# Mutating a minibinder against Treponema YhbY

The target is YhbY from Treponema, an RNA-binding protein involved in ribosome assembly. The site in question combines a glycine-rich loop, a small hydrophobic patch and a largely acidic helix face.

Target sequence: MEINAKQRKFLEKNAQGLNALVQVGGAGVTENQIAQISRLLEEHELIKVKFNEFKDEKRELSNEIAQKTDSTKVRLIGNVLILYRPAKEANDRKFEKDLNKLEK

Starting minibinder, 76 residues: MNKKEILAYGEEFRKAHEGDYSGAEENDPRARTLARVGMARMREAESDEEKLATLKKFEKKSPPALEVLMQKLKAQ

Modelled complex:
Amino acid sequence: MEINAKQRKFLEKNAQGLNALVQVGGAGVTENQIAQISRLLEEHELIKVKFNEFKDEKRELSNEIAQKTDSTKVRLIGNVLILYRPAKEANDRKFEKDLNKLEK
Amino acid sequence: MNKKEILAYGEEFRKAHEGDYSGAEENDPRARTLARVGMARMREAESDEEKLATLKKFEKKSPPALEVLMQKLKAQ
Repeated sequence: MEINAKQRKFLEKNAQGLNALVQVGGAGVTENQIAQISRLLEEHELIKVKFNEFKDEKRELSNEIAQKTDSTKVRLIGNVLILYRPAKEANDRKFEKDLNKLEK
Repeated sequence: MNKKEILAYGEEFRKAHEGDYSGAEENDPRARTLARVGMARMREAESDEEKLATLKKFEKKSPPALEVLMQKLKAQ
């Protein structure tokens, strides 16, 4: 999903108060973590993932995580990755209406 | 560094360490994750110097990861 600068700023603002729900440690980015991230994205739509390890590799791993979870990289700030994915059911979506107002 | 030189690097590494890294995860649980990063960096590299620097960096960081990376590069 492509987002413009206004949409990105909106999502960043909404992410400010969030705690990282997932931490990437010494085992790396595993299939179990990808499944965990995907479940958390479905529930929360907007989540933070923290790199406790692989700080030199965080750019490539952020790309891999977003690809494998079919999510949008909102931003990588320091060692924290912000991801967005709208819920499957439209009635469960928390951000879509506001994001659509910022599309133009 | 051309493709022939890249493959030769791997051959010398494997010859010097044959058998030592056959269970890469047992020697470094990071190995597969690092190798995937290494593959991405090899694809993005714009020069043979960048490719060699990547190989040397991964060899220093994790010889098991380099073994996995070289297996992936050879299979291409």

All structures and binding effects described here come from a prediction model, not from laboratory measurement.

On the target, the loop runs from Gly26 to Val29, while Phe54 and Leu61 form the hydrophobic patch. Asp56 and Glu57 sit in a second loop, leading into a helix that carries Arg59, Glu60, Glu64 and Lys68. The binder lays helix 2 across this surface, with support from helix 3. Each candidate is made from the current lead, initially the starting design, and compared with it.

## Candidate 1: Ala35→Val, Arg43→Met

Ala35 and Arg43 lie on binder helix 2, but neither keeps contact with the target. For predicted binding, the pair of mutations is harmful, and it is dropped.

The new side chains make no lasting contact either, so the interface does not explain the loss.

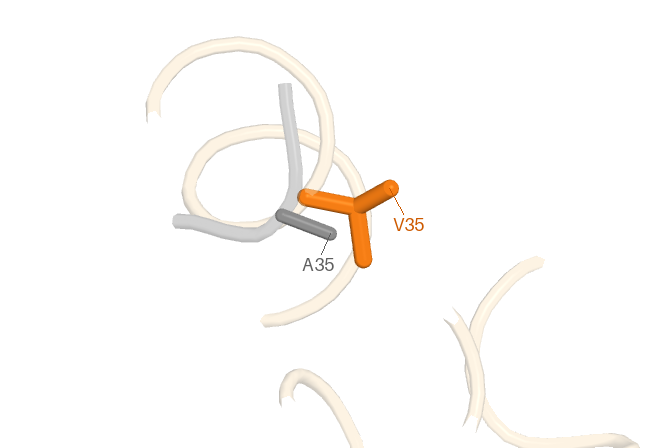
Ala35→Val, with no target residue near enough to draw; close-ups show old side chains in gray, new ones in orange and target residues in blue. Throughout, dashed lines are the polar contacts of just the one model drawn; a bond that most other predictions lack is treated as absent in the text.

## Candidate 2: Thr33→Tyr, Arg36→Met

On helix 2, Thr33 rests against target Gly28, Phe54 and Leu61. Binder Arg36 hydrogen-bonds to the backbone of target Val29 and forms a salt bridge with Glu64. Modelled with the target, this variant appears a far weaker binder, so the lead stands.

The model cannot place it reliably. Tyrosine may be too large for threonine's niche, and methionine cannot reproduce arginine's polar bonds.

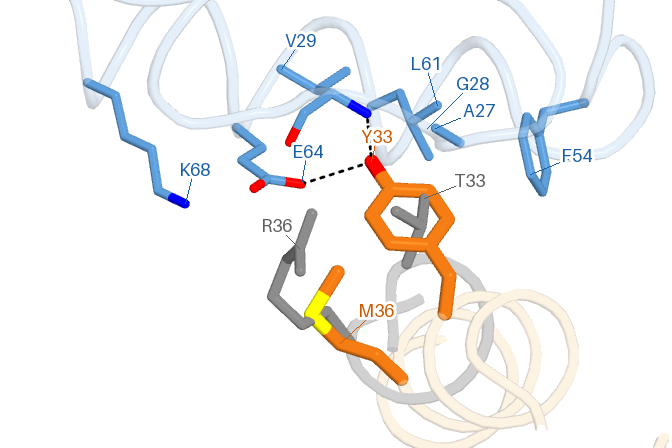
Thr33→Tyr and Arg36→Met, with target Ala27 to Val29, Phe54, Leu61, Glu64 and Lys68.

## Candidate 3: Thr33→Val, Glu44→Gln, Lys61→Arg

Thr33 spans the target's loop and patch, Glu44 on helix 2 pairs with target Arg59, and Lys61 on helix 3 pairs with target Asp56 and Glu57. The predicted call is reduced binding, and nothing is kept.

Val33 holds the patch but loses target Gly28, Gln44 makes no lasting contact, and Arg61 pairs only with target Glu57. Binder Arg36 also loses its backbone hydrogen bond. Any of these losses could contribute.

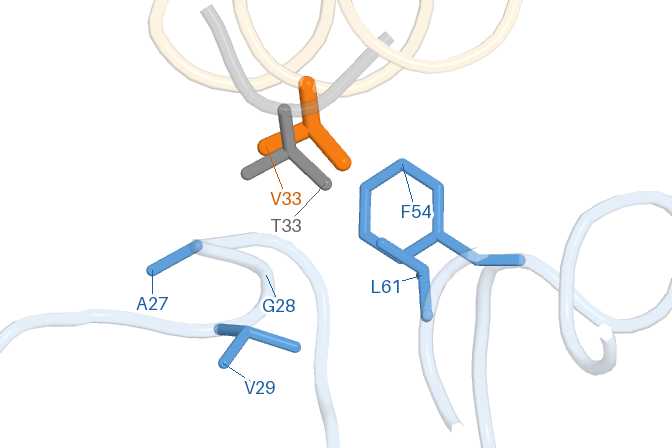
Thr33→Val, with target Ala27 to Val29, Phe54 and Leu61.

## Candidate 4: Tyr9→Leu, Thr33→Ile, Arg41→Met

Tyr9 on helix 1 is outside the interface, whereas Thr33 touches the patch. Arg41 on helix 2 bonds to the backbone of target Asp56 and pairs with Glu60. The mutations are predicted to weaken binding greatly and are discarded.

No dependable complex emerges. Losing Arg41's polar bonds is a plausible cause, though isoleucine may also crowd the target loop.

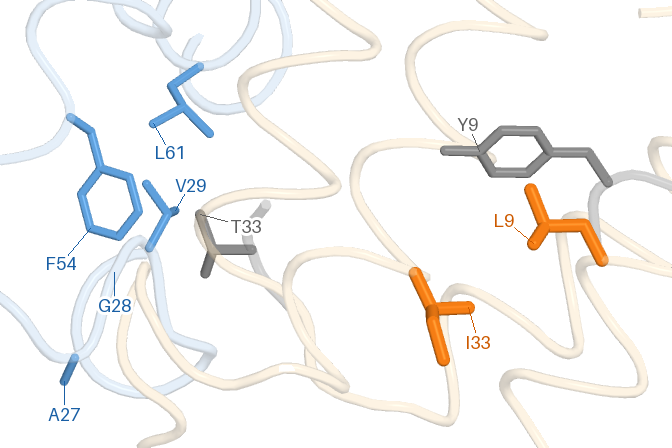
Thr33→Ile and Tyr9→Leu overlaid on the lead's pose, with target Ala27 to Val29, Phe54 and Leu61.

## Candidate 5: Glu59→Lys, Lys72→Met

Binder Glu59 on helix 3 and Lys72 on helix 4 have no regular partner on the target. These mutations make the binder bind far worse in the model, and the lead is unchanged.

The variant's placement is uncertain, and direct contacts offer no explanation.

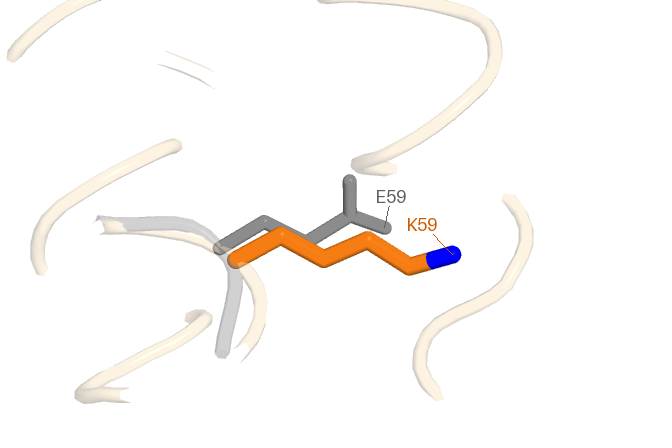
Glu59→Lys overlaid on the lead's pose, with no target residue near enough to draw.

## Candidate 6: Pro29→Val, Arg30→Lys, Arg36→Lys

On helix 2, Pro29 grazes target Gly26 and Ala27, Arg30 leans on target Phe54, and Arg36 links the target's loop to its Glu64. After these mutations, predicted affinity is higher, and this becomes the current lead.

Binder Val29 sits against target Ala27, and Lys30 keeps the Phe54 contact. Lys36 retains the salt bridge and avoids the positive charge of target Lys68, but gives up the backbone bond, while Thr33 loses target Gly28. Closer packing at Ala27 or less repulsion may outweigh the losses, but no mutation can be credited alone.

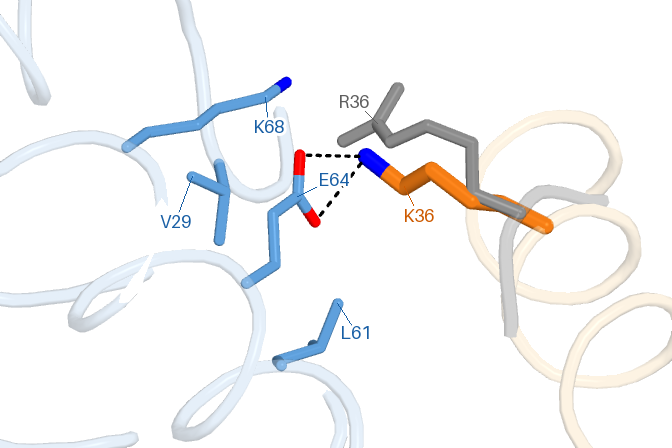
Arg36→Lys, with target Val29, Leu61, Glu64 and Lys68.

## Candidate 7: Leu34→Val, Lys61→Arg

Leu34 on helix 2 lies against target Phe54 and Glu57, and binder Lys61 pairs with the acidic loop. For predicted binding, the combination is very harmful, and it is dropped.

The model finds no convincing arrangement. Valine may be too short to cover Phe54, and it suits helices less well. Arg61 also featured in candidate 3, so it may share the blame.

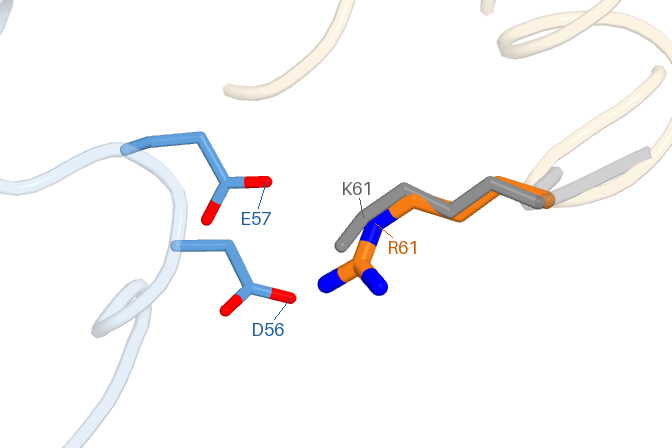
Lys61→Arg overlaid on the lead's pose, with target Asp56 and Glu57.

## Candidate 8: Val29→Pro, Lys36→Arg, Lys57→Tyr

Binder Val29 touches target Ala27, Lys36 pairs with target Glu64, and Lys57 on helix 3 has no lasting contact. Modelled in the complex, the variant appears a stronger binder and becomes the current lead.

Tyr57 hydrogen-bonds to target Glu57, and Pro29 keeps the Ala27 contact. Arg36 and Thr33 both bond to the backbone of target Val29, and Thr33 regains target Gly28. These bonds probably outweigh Arg36's renewed proximity to target Lys68. Only Lys30 and Tyr57 now differ from the start.

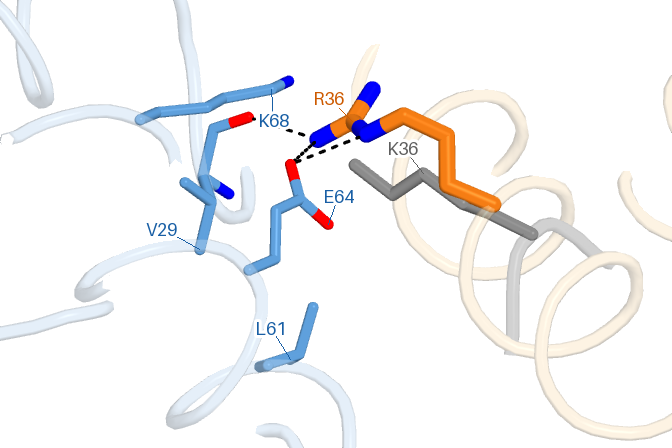
Lys36→Arg, with target Val29, Leu61, Glu64 and Lys68.

## Candidate 9: Tyr9→Phe, Lys30→Arg, Tyr57→Phe

Tyr9 is outside the interface, Lys30 meets target Phe54, and Tyr57 bonds to target Glu57. The predicted call is sharply reduced binding, so the lead stands.

No reliable binding mode appears. Phe57 lacks the hydroxyl needed for the hydrogen bond. Yet the starting design docks without that bond and with Arg30, so the explanation is incomplete, and position 9 may matter to the fold.

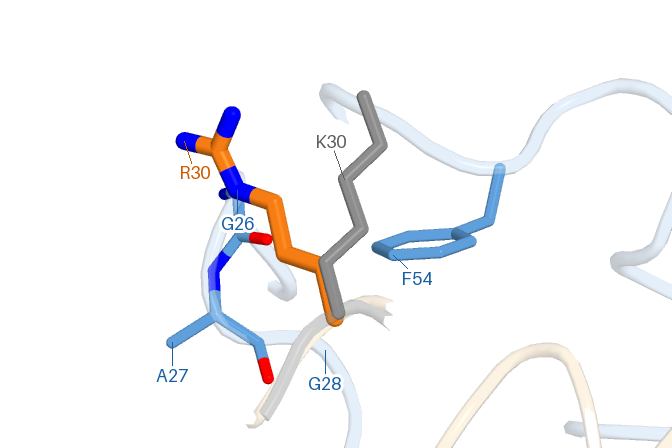
Lys30→Arg overlaid on the lead's pose, with target Gly26 to Gly28 and Phe54.

## Candidate 10: Lys30→His, Arg36→Met, Arg41→Met

Lys30 touches target Phe54, while Arg36 and Arg41 each engage a target glutamate and the target backbone. The mutations are predicted to weaken binding severely and are not kept.

The complex is poorly defined. Methionine offers length without charge or hydrogen-bond donors, which likely suits this acidic face badly, although His30 may contribute.

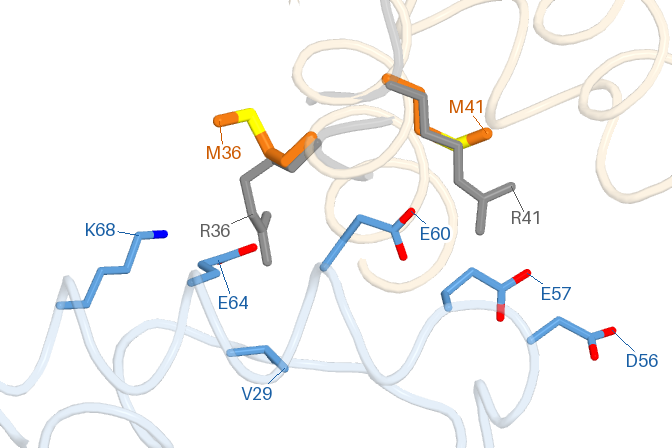
Arg36→Met and Arg41→Met overlaid on the lead's pose, with target Val29, Asp56, Glu57, Glu60, Glu64 and Lys68.

## Candidate 11: Pro29→Val, Val37→Tyr

Pro29 contacts target Ala27, and Val37 on helix 2 nestles among target Glu57, Glu60 and Leu61. The pair makes the binder bind far worse in the model and is discarded.

The variant has no trustworthy placement. Since valine at position 29 is tolerated in candidate 6, the likelier cause is tyrosine overfilling the space at 37.

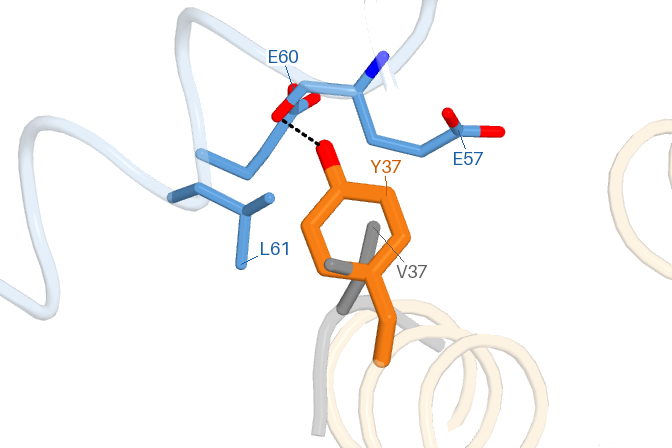
Val37→Tyr, with target Glu57, Glu60 and Leu61.

## Candidate 12: Lys30→Ser, Leu34→Trp

Both binder residues lie against target Phe54, and Leu34 also meets target Glu57. After the mutations, computed affinity is much lower, and the lead stays.

The model settles on no clear complex. Serine may fall short of Phe54, while tryptophan may be too bulky beside it.

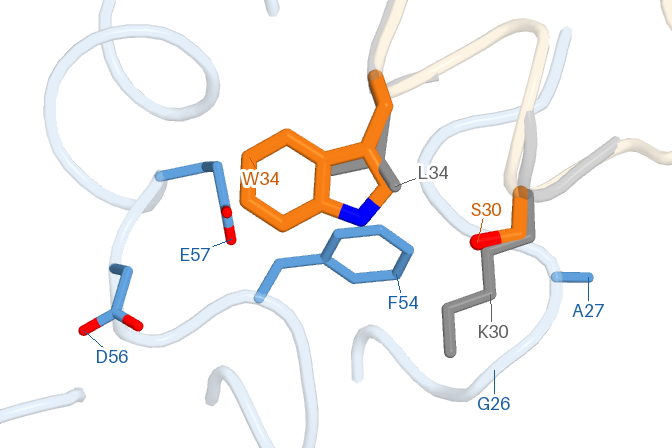
Leu34→Trp and Lys30→Ser overlaid on the lead's pose, with target Gly26, Ala27, Phe54, Asp56 and Glu57.

## Candidate 13: Pro29→Lys, Leu34→Ala, Tyr57→Phe

Pro29 touches target Ala27, Leu34 covers target Phe54, and Tyr57 bonds to target Glu57. For predicted binding, this set is highly damaging, and it is dropped.

New contacts cannot be read with confidence. Alanine removes hydrophobic surface and phenylalanine removes a hydroxyl, losses that may add together.

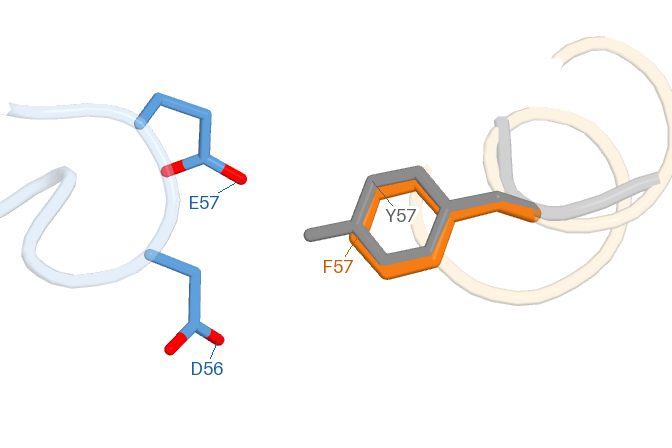
Tyr57→Phe overlaid on the lead's pose, with target Asp56 and Glu57.

## Candidate 14: Lys30→Asn, Thr33→Ile

Lys30 rests on target Phe54, and Thr33 both touches the patch and bonds to the backbone of target Val29. The predicted call is greatly reduced binding, so neither mutation is kept.

The binder's position is again uncertain. Isoleucine is larger than threonine and lacks its hydroxyl, while asparagine lacks lysine's long hydrocarbon stem. Either could loosen the fit.

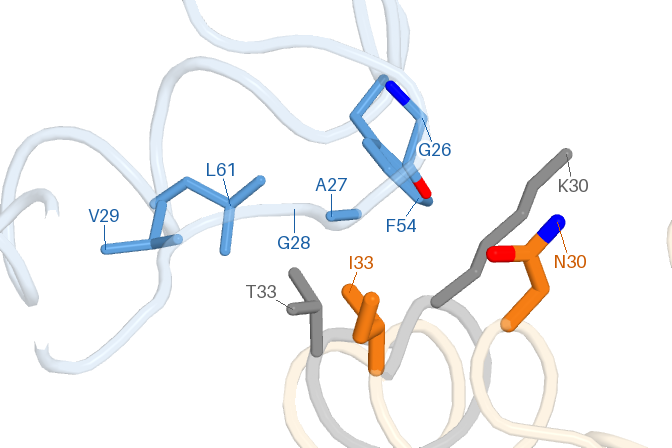
Thr33→Ile and Lys30→Asn, with target Gly26 to Val29, Phe54 and Leu61.

## Candidate 15: Lys30→Phe, Val37→Ser, Glu44→Gln

Lys30 meets target Phe54, Val37 sits against target Glu57, Glu60 and Leu61, and Glu44 pairs with target Arg59. The mutations are predicted to weaken binding greatly, and the lead holds.

No well-defined interface results. Serine probably underfills valine's space, glutamine cannot form the salt bridge, and phenylalanine may crowd the target loop.

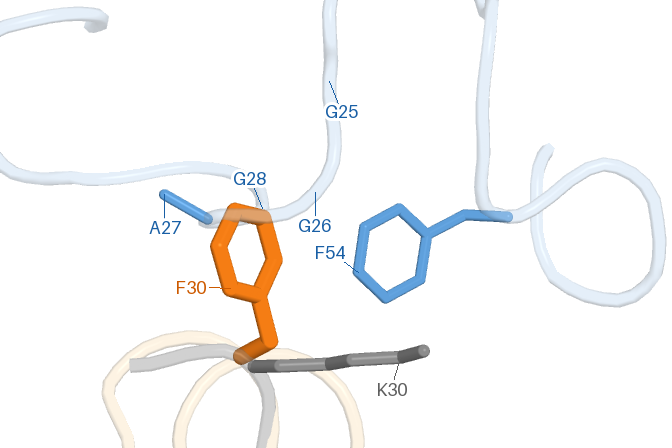
Lys30→Phe overlaid on the lead's pose, with target Gly25 to Gly28 and Phe54.

## Candidate 16: Glu18→Pro, Pro29→Ala

Glu18 lies in a binder loop outside the interface, and Pro29 touches target Ala27. These mutations make the binder bind better in the model, and both are kept.

Ala29 touches the same residue and Pro18 has no lasting partner, so contacts do not explain the gain. Proline may stiffen the loop, or alanine may let helix 2 sit more comfortably.

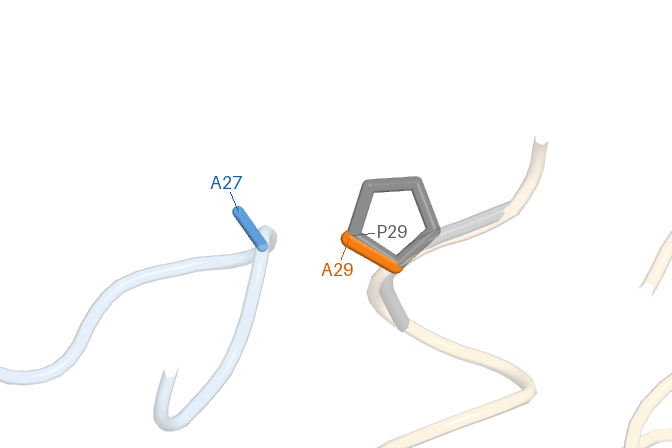
Pro29→Ala, with target Ala27.

## The final design

Candidate 16 is the best overall: MNKKEILAYGEEFRKAHPGDYSGAEENDAKARTLARVGMARMREAESDEEKLATLKYFEKKSPPALEVLMQKLKAQ

It differs from the start by Glu18→Pro, Pro29→Ala, Arg30→Lys and Lys57→Tyr. Its predicted binding is far better, and its interface is modelled with confidence.

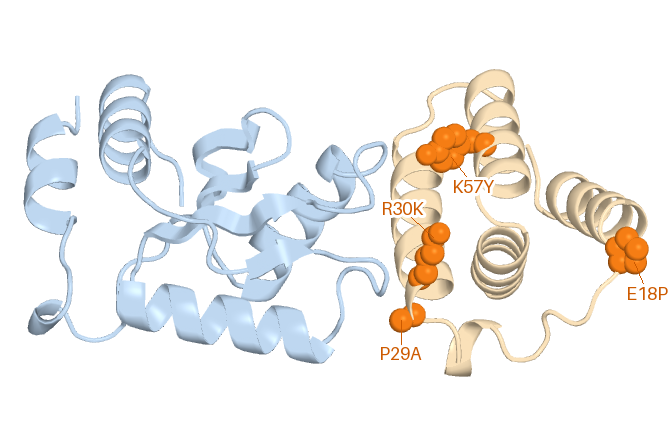
The final complex, with the target pale blue, the binder pale orange and side chains that differ from the start as orange spheres.

## What this target wants from a binder

The predictions favor a helix with a closely fitted center. Binder Thr33, Leu34 and Val37 cover target Phe54 and Leu61, with threonine also bonding to the loop backbone. Lysine's long stem suits position 30, and compact nonpolar residues suit position 29.

Around that center, they favor polar partners for the target's charges. Binder Arg36 and Arg41 pair with target Glu64 and Glu60 while reaching the backbone, although lysine is workable at 36. Binder Glu44 pairs with target Arg59, and binder Tyr57 and Lys61 converge on target Glu57.

The predictions disfavor variants that resize positions 34 or 37, replace Thr33 with a hydrophobic or aromatic residue, remove the charge at 36, 41 or 44, or strip the hydroxyl from Tyr57. Mutations outside the interface can also be costly. Because every candidate combines mutations, each of these preferences remains an inference.